A binder for this site had to cover an uneven surface of strands and loops, where aromatic and aliphatic side chains lie among polar and charged ones. Burying the greasy groups pays, but any polar group buried with them gives up its water and needs a new partner. The target was a ricin B lectin domain-containing protein from Helicobacter, possibly just one domain of it, and the binder was a 121-residue nanobody.

Target sequence: MPKDSPIAVHIGGNKKVCYIPQFSVGTPYGSYIGLLNCSLSEAKSARYDILNRLAYYINNMWVCITAPNSIAIYKGDKDYVYLSPCVINDAKQQWKIRDGVFYSLDESYSLKDDGNYVYVLKQGNRTSKK

Starting nanobody: QVQLQESGGGLVQAGGSLRLSCAASGTISSRDLPGWYRQAPGKEREFVAAIFPDDFAKYADSVKGRFTISRDNAKNTVYLQMNSLKPEDTAVYYCAVDRFSSTSGRSTVYWGQGTQVTVSS

A model of the two together, with the target as the first chain:
């Protein structure tokens, strides 16, 4: 059974900080994910649902924390996540929890934060995969 | 409150370059997401570029590889280097700062006045 609970912010180790949508004009879906003190009444929690998505209900629509396509394409190891409409079979919207950290289902990247915004980080210095 | 003033727009031939500057009157902090947007006649304002606290930059697909956003924190200024300009880049370019309040949990977007960029063939 999915539960409405705050996303415990284990990214960066500070349990007092919650992920919250930061609405801004000009993004396709209105938000990157910022950090806010969990004790504030404005803090919202994502719903970790039965399809492994981290979802918010905003403007009569379910929107999900989404890894950018660029994580597979860019030279760099990180890129910032955003909200987009929830879909059933998009691996970029699916997360699993291990040791307090949210990973992609194939564990190739994980959620991190820089104290202000949430991003994905490719895992480790792995040998080249073929 | 932060006030934003763009400069550097103008008329340029296709294939040319321009550098836009955005001077901020207030401090741009690590909670701010500065960026550039543009609006062509008859179209909605669209995202061009944004720069995150660690200088990680994001771009619209239509400008990747041609435009570079940067900033100088000491000068409180954000830049947009536009190379290989196309007629389709013709628009009013707006600087914006998306400010997230750690006390209210809300974002406020501050906009500049805009600067015209016209790319002729």

All structures and binding effects here were computed, and experiments would be needed to confirm them. Residues are numbered sequentially along each chain, without an antibody numbering scheme. Mutations always refer to the binder, whose binding loops are CDR1, CDR2 and CDR3.

## Variant 1: S107->W

The S107->W variant was built from the starting design and was predicted to be about equal to it as a binder. It replaced a small CDR3 hydroxyl with a bulky indole. Neither design could be placed reliably on the target, so there were no contacts to compare, and the starting design stayed.

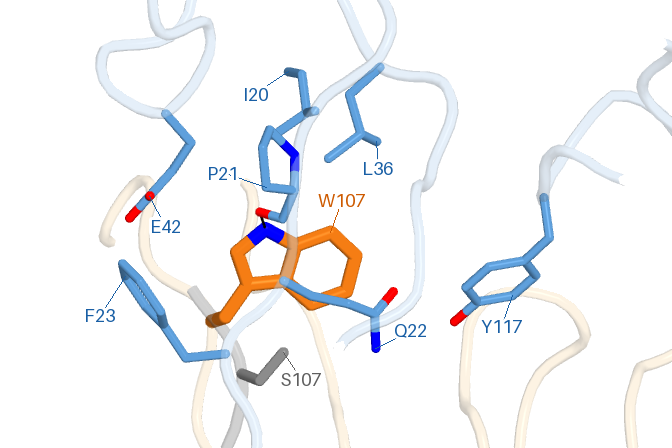
S107->W with target Q22, F23 and L36, showing the old side chain in gray, the new one in orange and target residues in blue. Dashes in these pictures mark polar contacts in a single prediction; the text follows the consensus of the predictions, so the two can differ.

## Variant 2: S30->N/F52->E

With S30->N/F52->E swapped in, the nanobody ended up a weaker predicted binder. CDR1 gained an amide, and CDR2 traded a ring for a carboxylate. The binding geometry remained uncertain, so no contact could explain the decline.

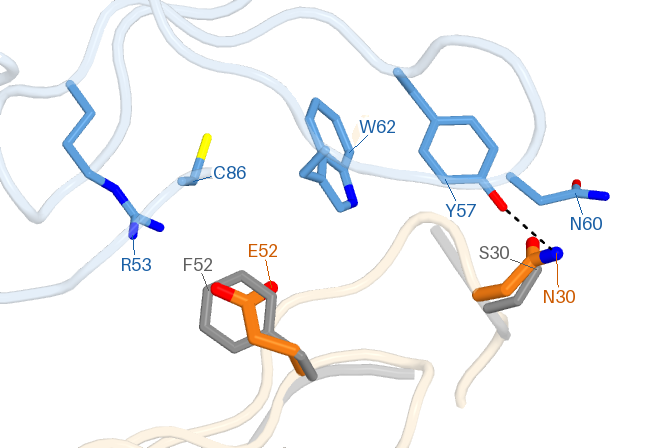
S30->N/F52->E with target R53, Y57 and W62, the earlier binder laid onto the new pose.

## Variant 3: F52->V/F56->G

Relative to the starting design, F52->V/F56->G was predicted to bind worse. It removed both phenylalanine rings from CDR2, and glycine may have loosened the loop. Lost hydrophobic surface was a plausible cause, though there was still no dependable pose to check this against.

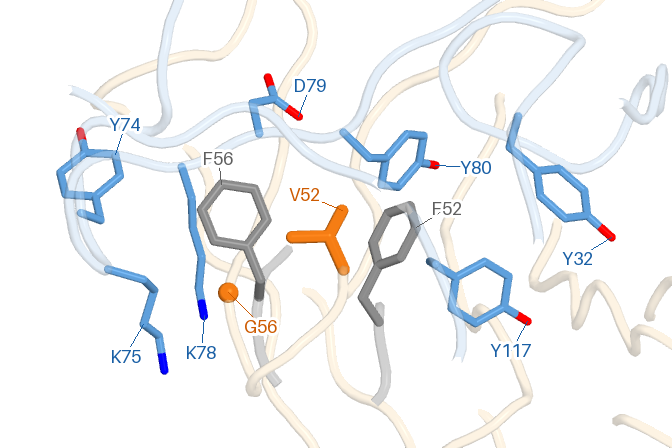
F52->V/F56->G with target K78, D79, Y80 and Y117.

## Variant 4: F52->Y/F56->L

Introducing F52->Y/F56->L greatly raised the predicted affinity, and a well-defined pose appeared. In CDR2, Y52 lay against target Y80 and Y117, while L56 rested on target Y74, K78, D79 and Y80. Substantial side chains at both positions seemed to suit this tyrosine-rich patch, although neither mutation could be credited alone. This became the best design so far.

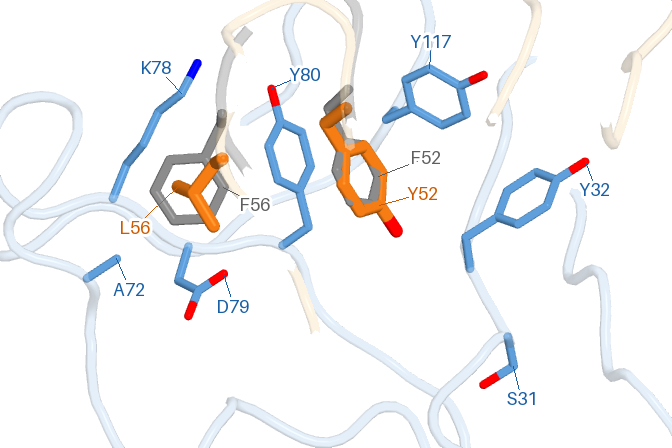
F52->Y/F56->L with target K78, D79, Y80 and Y117.

## Variant 5: D98->F

The complex between the target and the D98->F variant was predicted to be far less tight than that of the best design so far. D98, in CDR3, had leaned on target Y32 and hydrogen-bonded to it. With phenylalanine the pose became unreliable, suggesting that the spot needed a polar partner or had no room for a ring.

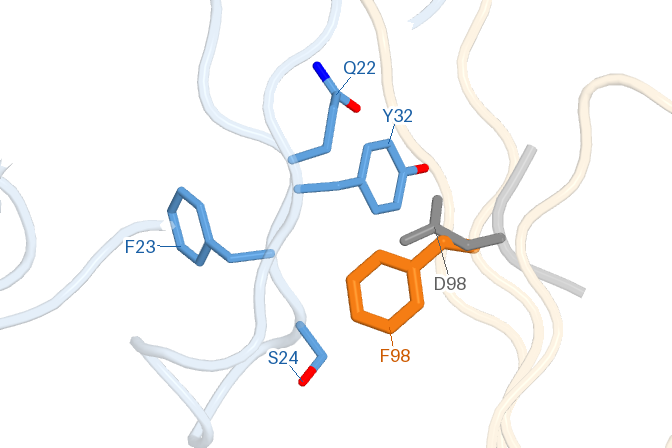
D98->F with target Q22, F23, S24 and Y32.

## Variant 6: S30->D/D54->L

The S30->D/D54->L variant was modelled as a much weaker binder than the best design so far. S30 in CDR1 had hydrogen-bonded to target N116. D54 in CDR2 had formed a salt bridge with target K78 and a hydrogen bond with Y80, and its backbone bonded to target K75. Leucine could not replace those side-chain bonds, but either mutation might have caused the loss of a defined pose.

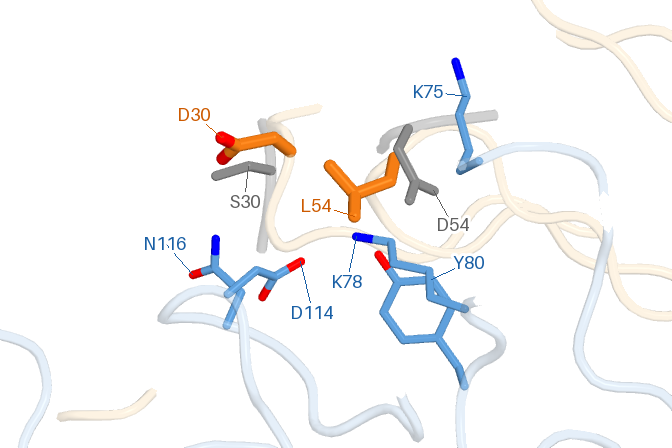
S30->D/D54->L laid onto the earlier design's pose, with target K78, Y80 and N116.

## Variant 7: D98->V/S107->H

Swapping in D98->V/S107->H left a far weaker predicted binder. The original CDR3 residues had made hydrogen bonds, D98 to target Y32 and S107 to target Q22, and the variant could not be positioned with confidence. Valine's lack of a polar group and histidine's bulk were both possible culprits.

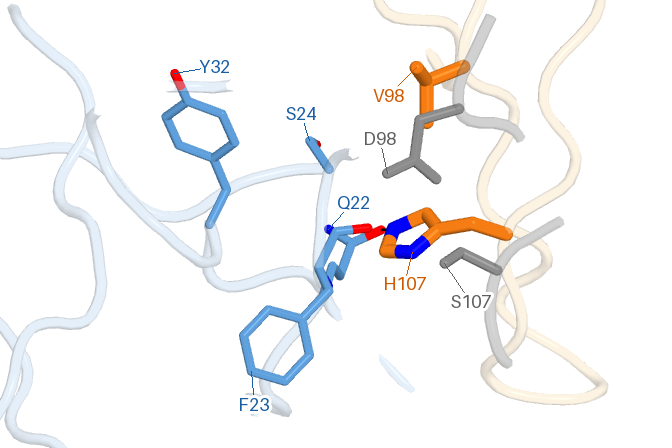
D98->V/S107->H with target Q22, S24 and Y32.

## Variant 8: D98->E/S104->N

Relative to the best design so far, D98->E/S104->N was expected to bind worse. E98 kept the interactions with target Y32 and added a hydrogen bond to S24, while CDR3 position 104 stayed at the fringe, near target E42. However, binder F100 lost contact with target Y32. The longer glutamate may have nudged the loop, though its effect was not isolated.

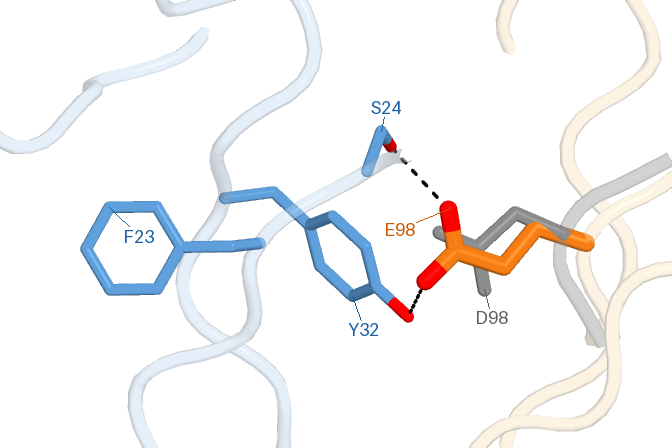
D98->E with target F23, S24 and Y32.

## Variant 9: K58->W/S107->F

Introducing K58->W/S107->F sharply lowered the predicted affinity and left no trustworthy pose. Binder K58, in CDR2, had formed a salt bridge with target D79 and a hydrogen bond to the backbone of Y80, while S107 had bonded to target Q22. Both gave way to large rings poorly suited to those polar roles, so either could have been responsible.

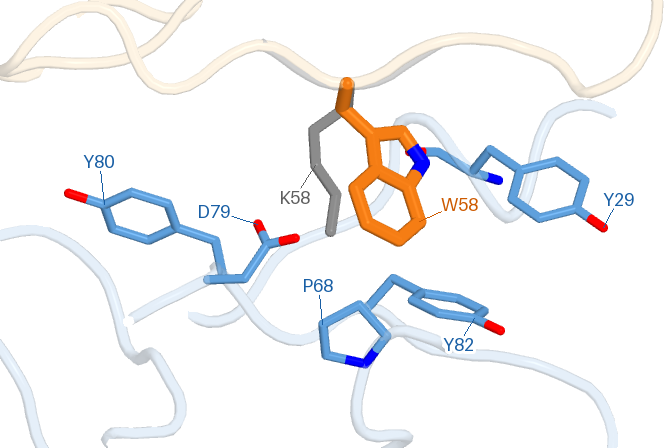
K58->W laid onto the earlier design's pose, with target Y29, D79 and Y80.

## Variant 10: D98->T/S107->A

The D98->T/S107->A complex was computed to be less tight than that of the best design so far. T98 bonded to the backbone of target G26 instead of to Y32, and A107 touched target Y32 but had no bond to Q22. Framework residue Y37 of the binder also came away from target T27. These small side chains preserved a pose, but apparently did not make up for the original hydrogen bonds.

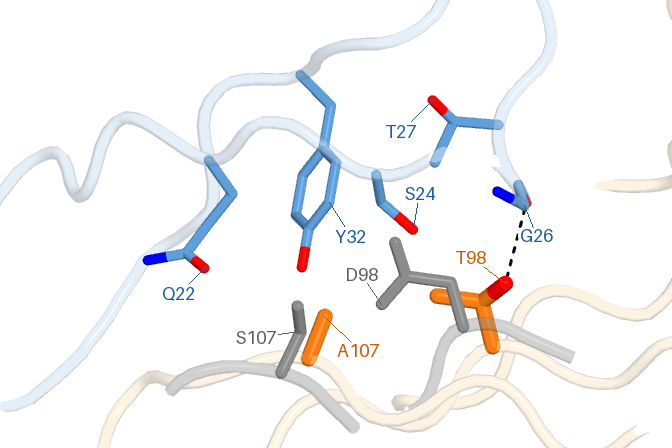
D98->T/S107->A with target Q22, G26, T27 and Y32.

## Variant 11: G105->E

The G105->E variant was predicted to be a stronger binder than the best design so far, and took its place. The contacts did not explain why. The backbone of G105, in CDR3, had hydrogen-bonded to target Q22, whereas E105 only grazed Q22 and E42, and binder Y37 lost contact with target T27. Replacing a flexible glycine may have steadied the loop.

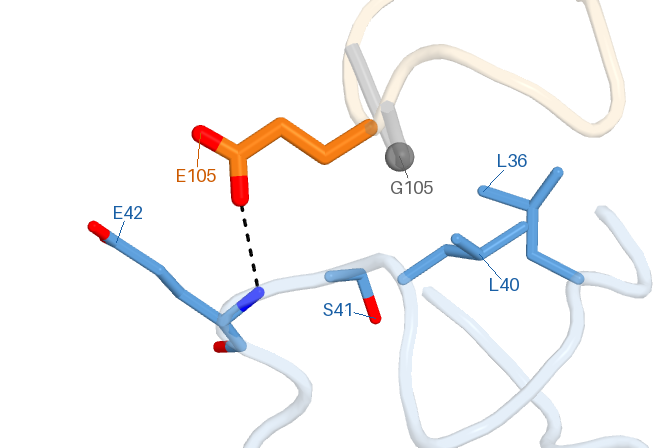
G105->E with target L36, L40, S41 and E42.

## Variant 12: Y52->F/E105->R

With Y52->F/E105->R swapped in, predicted binding was weaker. F52 touched target P28 and Y80, just as Y52 did in the best design so far. R105 gained contact with target L36 and a salt bridge to E42, so the contacts offered no reason for the decline. Exposed salt bridges often contribute little, and the missing tyrosine hydroxyl may have mattered, but the two changes were not separated.

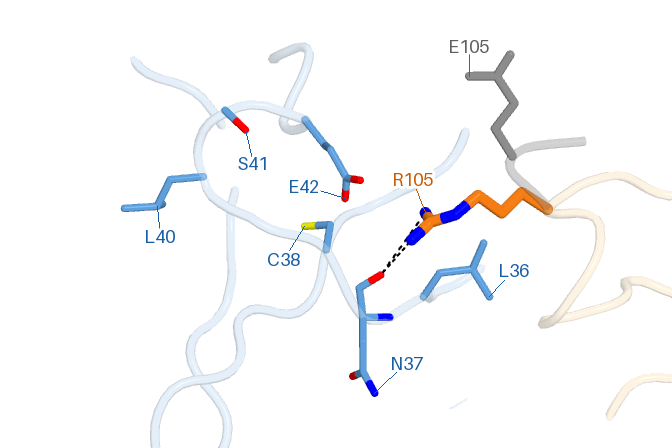
E105->R with target L36, L40 and E42.

## Variant 13: R31->W/S102->V

Relative to the best design so far, R31->W/S102->V was predicted to bind far worse, and its placement became uncertain. R31 in CDR1 had lain along target N116, hydrogen-bonding to it and to the backbone of L35. S102 in CDR3 had only brushed target L36 and L40. That made the loss of arginine the likelier cause, without proving it.

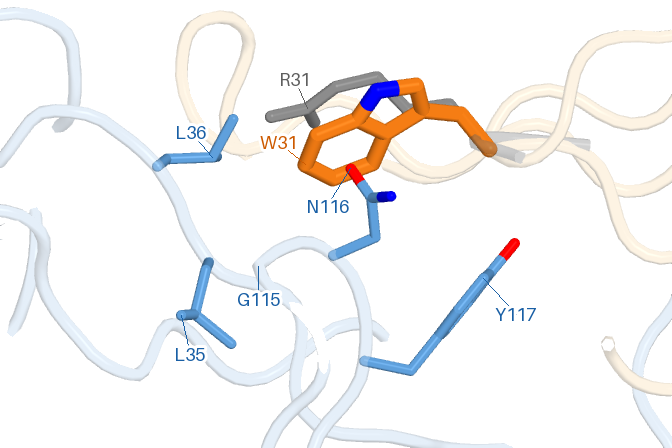
R31->W laid onto the earlier design's pose, with target L35, N116 and Y117.

## Variant 14: D32->N

Introducing D32->N lowered the predicted affinity by a large margin. Both side chains at this CDR1 position scarcely reached target Y117. Elsewhere, binder D54 gained contact with target K78, and binder T103 with target L36 and N37, so the interface did not account for the result. The aspartate's charge might have helped to organize the nanobody's own loops.

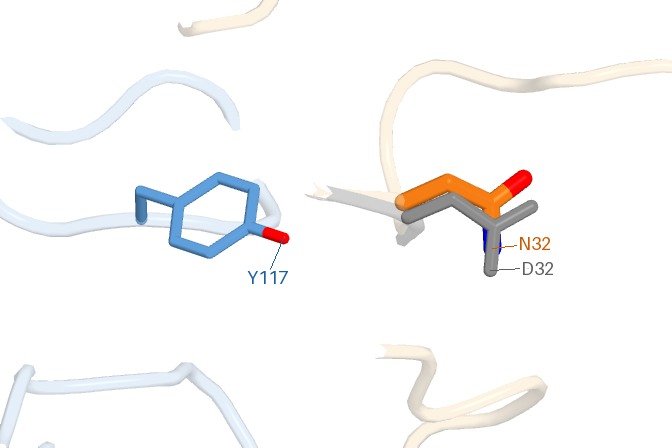
D32->N with target Y117.

## Variant 15: K58->L

The complex with the K58->L variant was predicted to be much looser than that of the best design so far. Binder K58 had rested against target P28 and D79, with a hydrogen bond to Y29 and a salt bridge to D79. Leucine offered only hydrocarbon, and no reliable pose remained. This single mutation suggested that lysine's charged tip mattered, consistent with the earlier tryptophan variant.

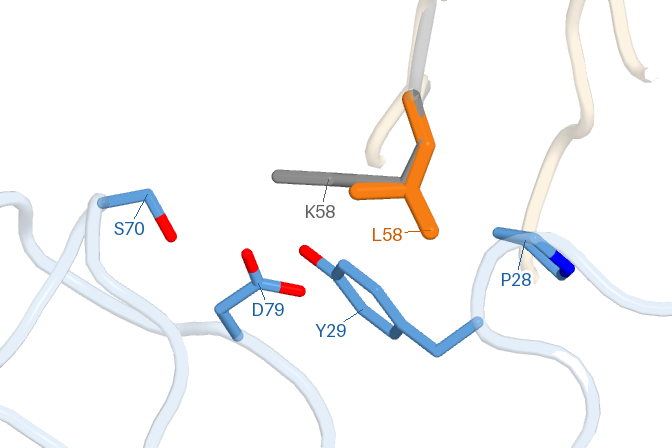
K58->L laid onto the earlier design's pose, with target P28, Y29 and D79.

## Variant 16: R31->K/S107->F

The R31->K/S107->F variant came out as a far weaker predicted binder than the best design so far. K31 still touched target N116 but lacked arginine's hydrogen bonds to it and to L35. F107 lost a backbone bond to target Q22 and settled against Y32, G34 and L36, while binder F100 lost contact with target Y32 and G34. The new ring seemed to displace an existing one, though the lysine may have been just as costly.

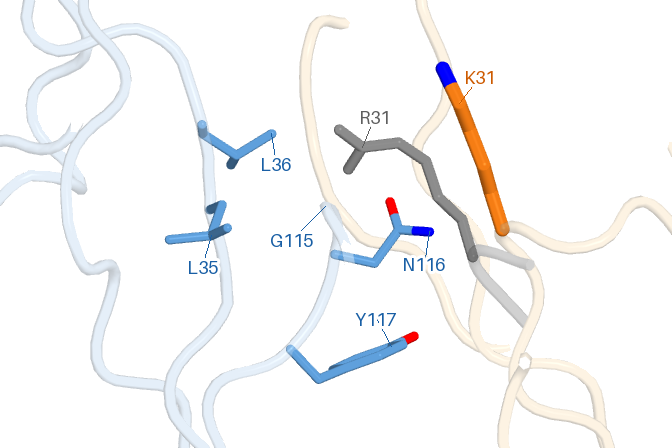
R31->K with target L35, N116 and Y117.

## Variant 17: L56->E

Swapping in L56->E gave a much weaker predicted binder with no well-supported pose. L56 had lain against the ring of target Y80. A carboxylate is costly to strip of water and could have been repelled by nearby target D79, so this CDR2 position appeared to need a hydrophobic side chain.

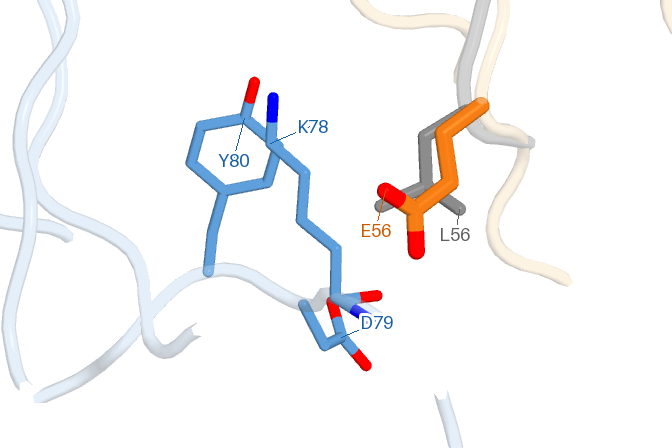
L56->E with target K78, D79 and Y80.

## Variant 18: L56->F/D98->N

Relative to the best design so far, L56->F/D98->N was predicted to bind better, and both mutations were kept. The restored F56 covered target K78 as well as Y80. N98 retained the hydrogen bonds that D98 by then made to target S24 and Y32, and added one to Y117, perhaps because an amide can donate as well as accept. Binder L33, P53 and K58 gained contacts with target Y117, N116 and Y29, respectively, while binder A50 lost target P28 and F100 lost target Y32. Neither mutation was tested alone.

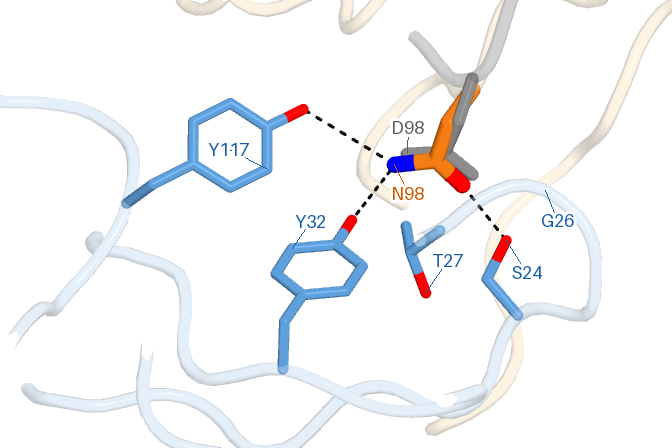
D98->N with target S24, T27, Y32 and Y117.

## What the target asked of a binder

Variant 18 was the best design overall, predicted to bind far better than the start and with a confidently modelled interface. Its net mutations were F52->Y/D98->N/G105->E.

Final sequence: QVQLQESGGGLVQAGGSLRLSCAASGTISSRDLPGWYRQAPGKEREFVAAIYPDDFAKYADSVKGRFTISRDNAKNTVYLQMNSLKPEDTAVYYCAVNRFSSTSERSTVYWGQGTQVTVSS

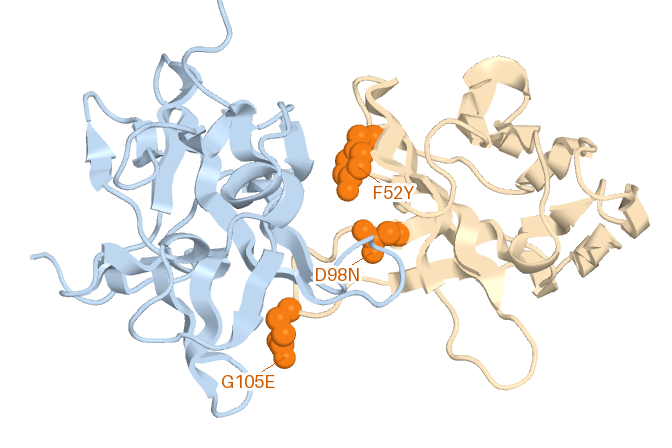
The whole final complex, with the target in pale blue, the binder in pale orange and side chains that differ from the start as orange spheres.

In CDR2, the predictions favored tyrosine at 52 against target Y80 and Y117, and a hydrophobic leucine or phenylalanine at 56 against Y80. Charged partners flanked them, with binder D54 facing target K78 and binder K58 facing target D79. In CDR1, they favored keeping R31, which bonded to the backbone of target L35, and S30 beside target N116. Binder D32 also mattered, for reasons the contacts did not reveal.

In CDR3, they favored a compact asparagine or aspartate at 98, hydrogen-bonding to target S24 and Y32. A small serine at 107 bonded to target Q22 and Y32, leaving room for binder F100 to cover target I20, Q22, G34 and L36. Glutamate was preferred to glycine at 105, and in the final model it lay against target F23 and I58, its backbone paired with that of F23. Framework residues Y37, F47 and W111, never mutated, met the target loop from V25 to P28.

The predictions argued against hydrophobic replacements at binder positions 58 and 98, an acid at 56 and neutralizing 32. With less certainty, because the mutations came in pairs, they also disfavored rings at 107 once a pose was established, and replacing R31 or D54. Overall, they favored hydrophobic cover for target Y80 and closely fitted polar partners around it and along the neighboring strands.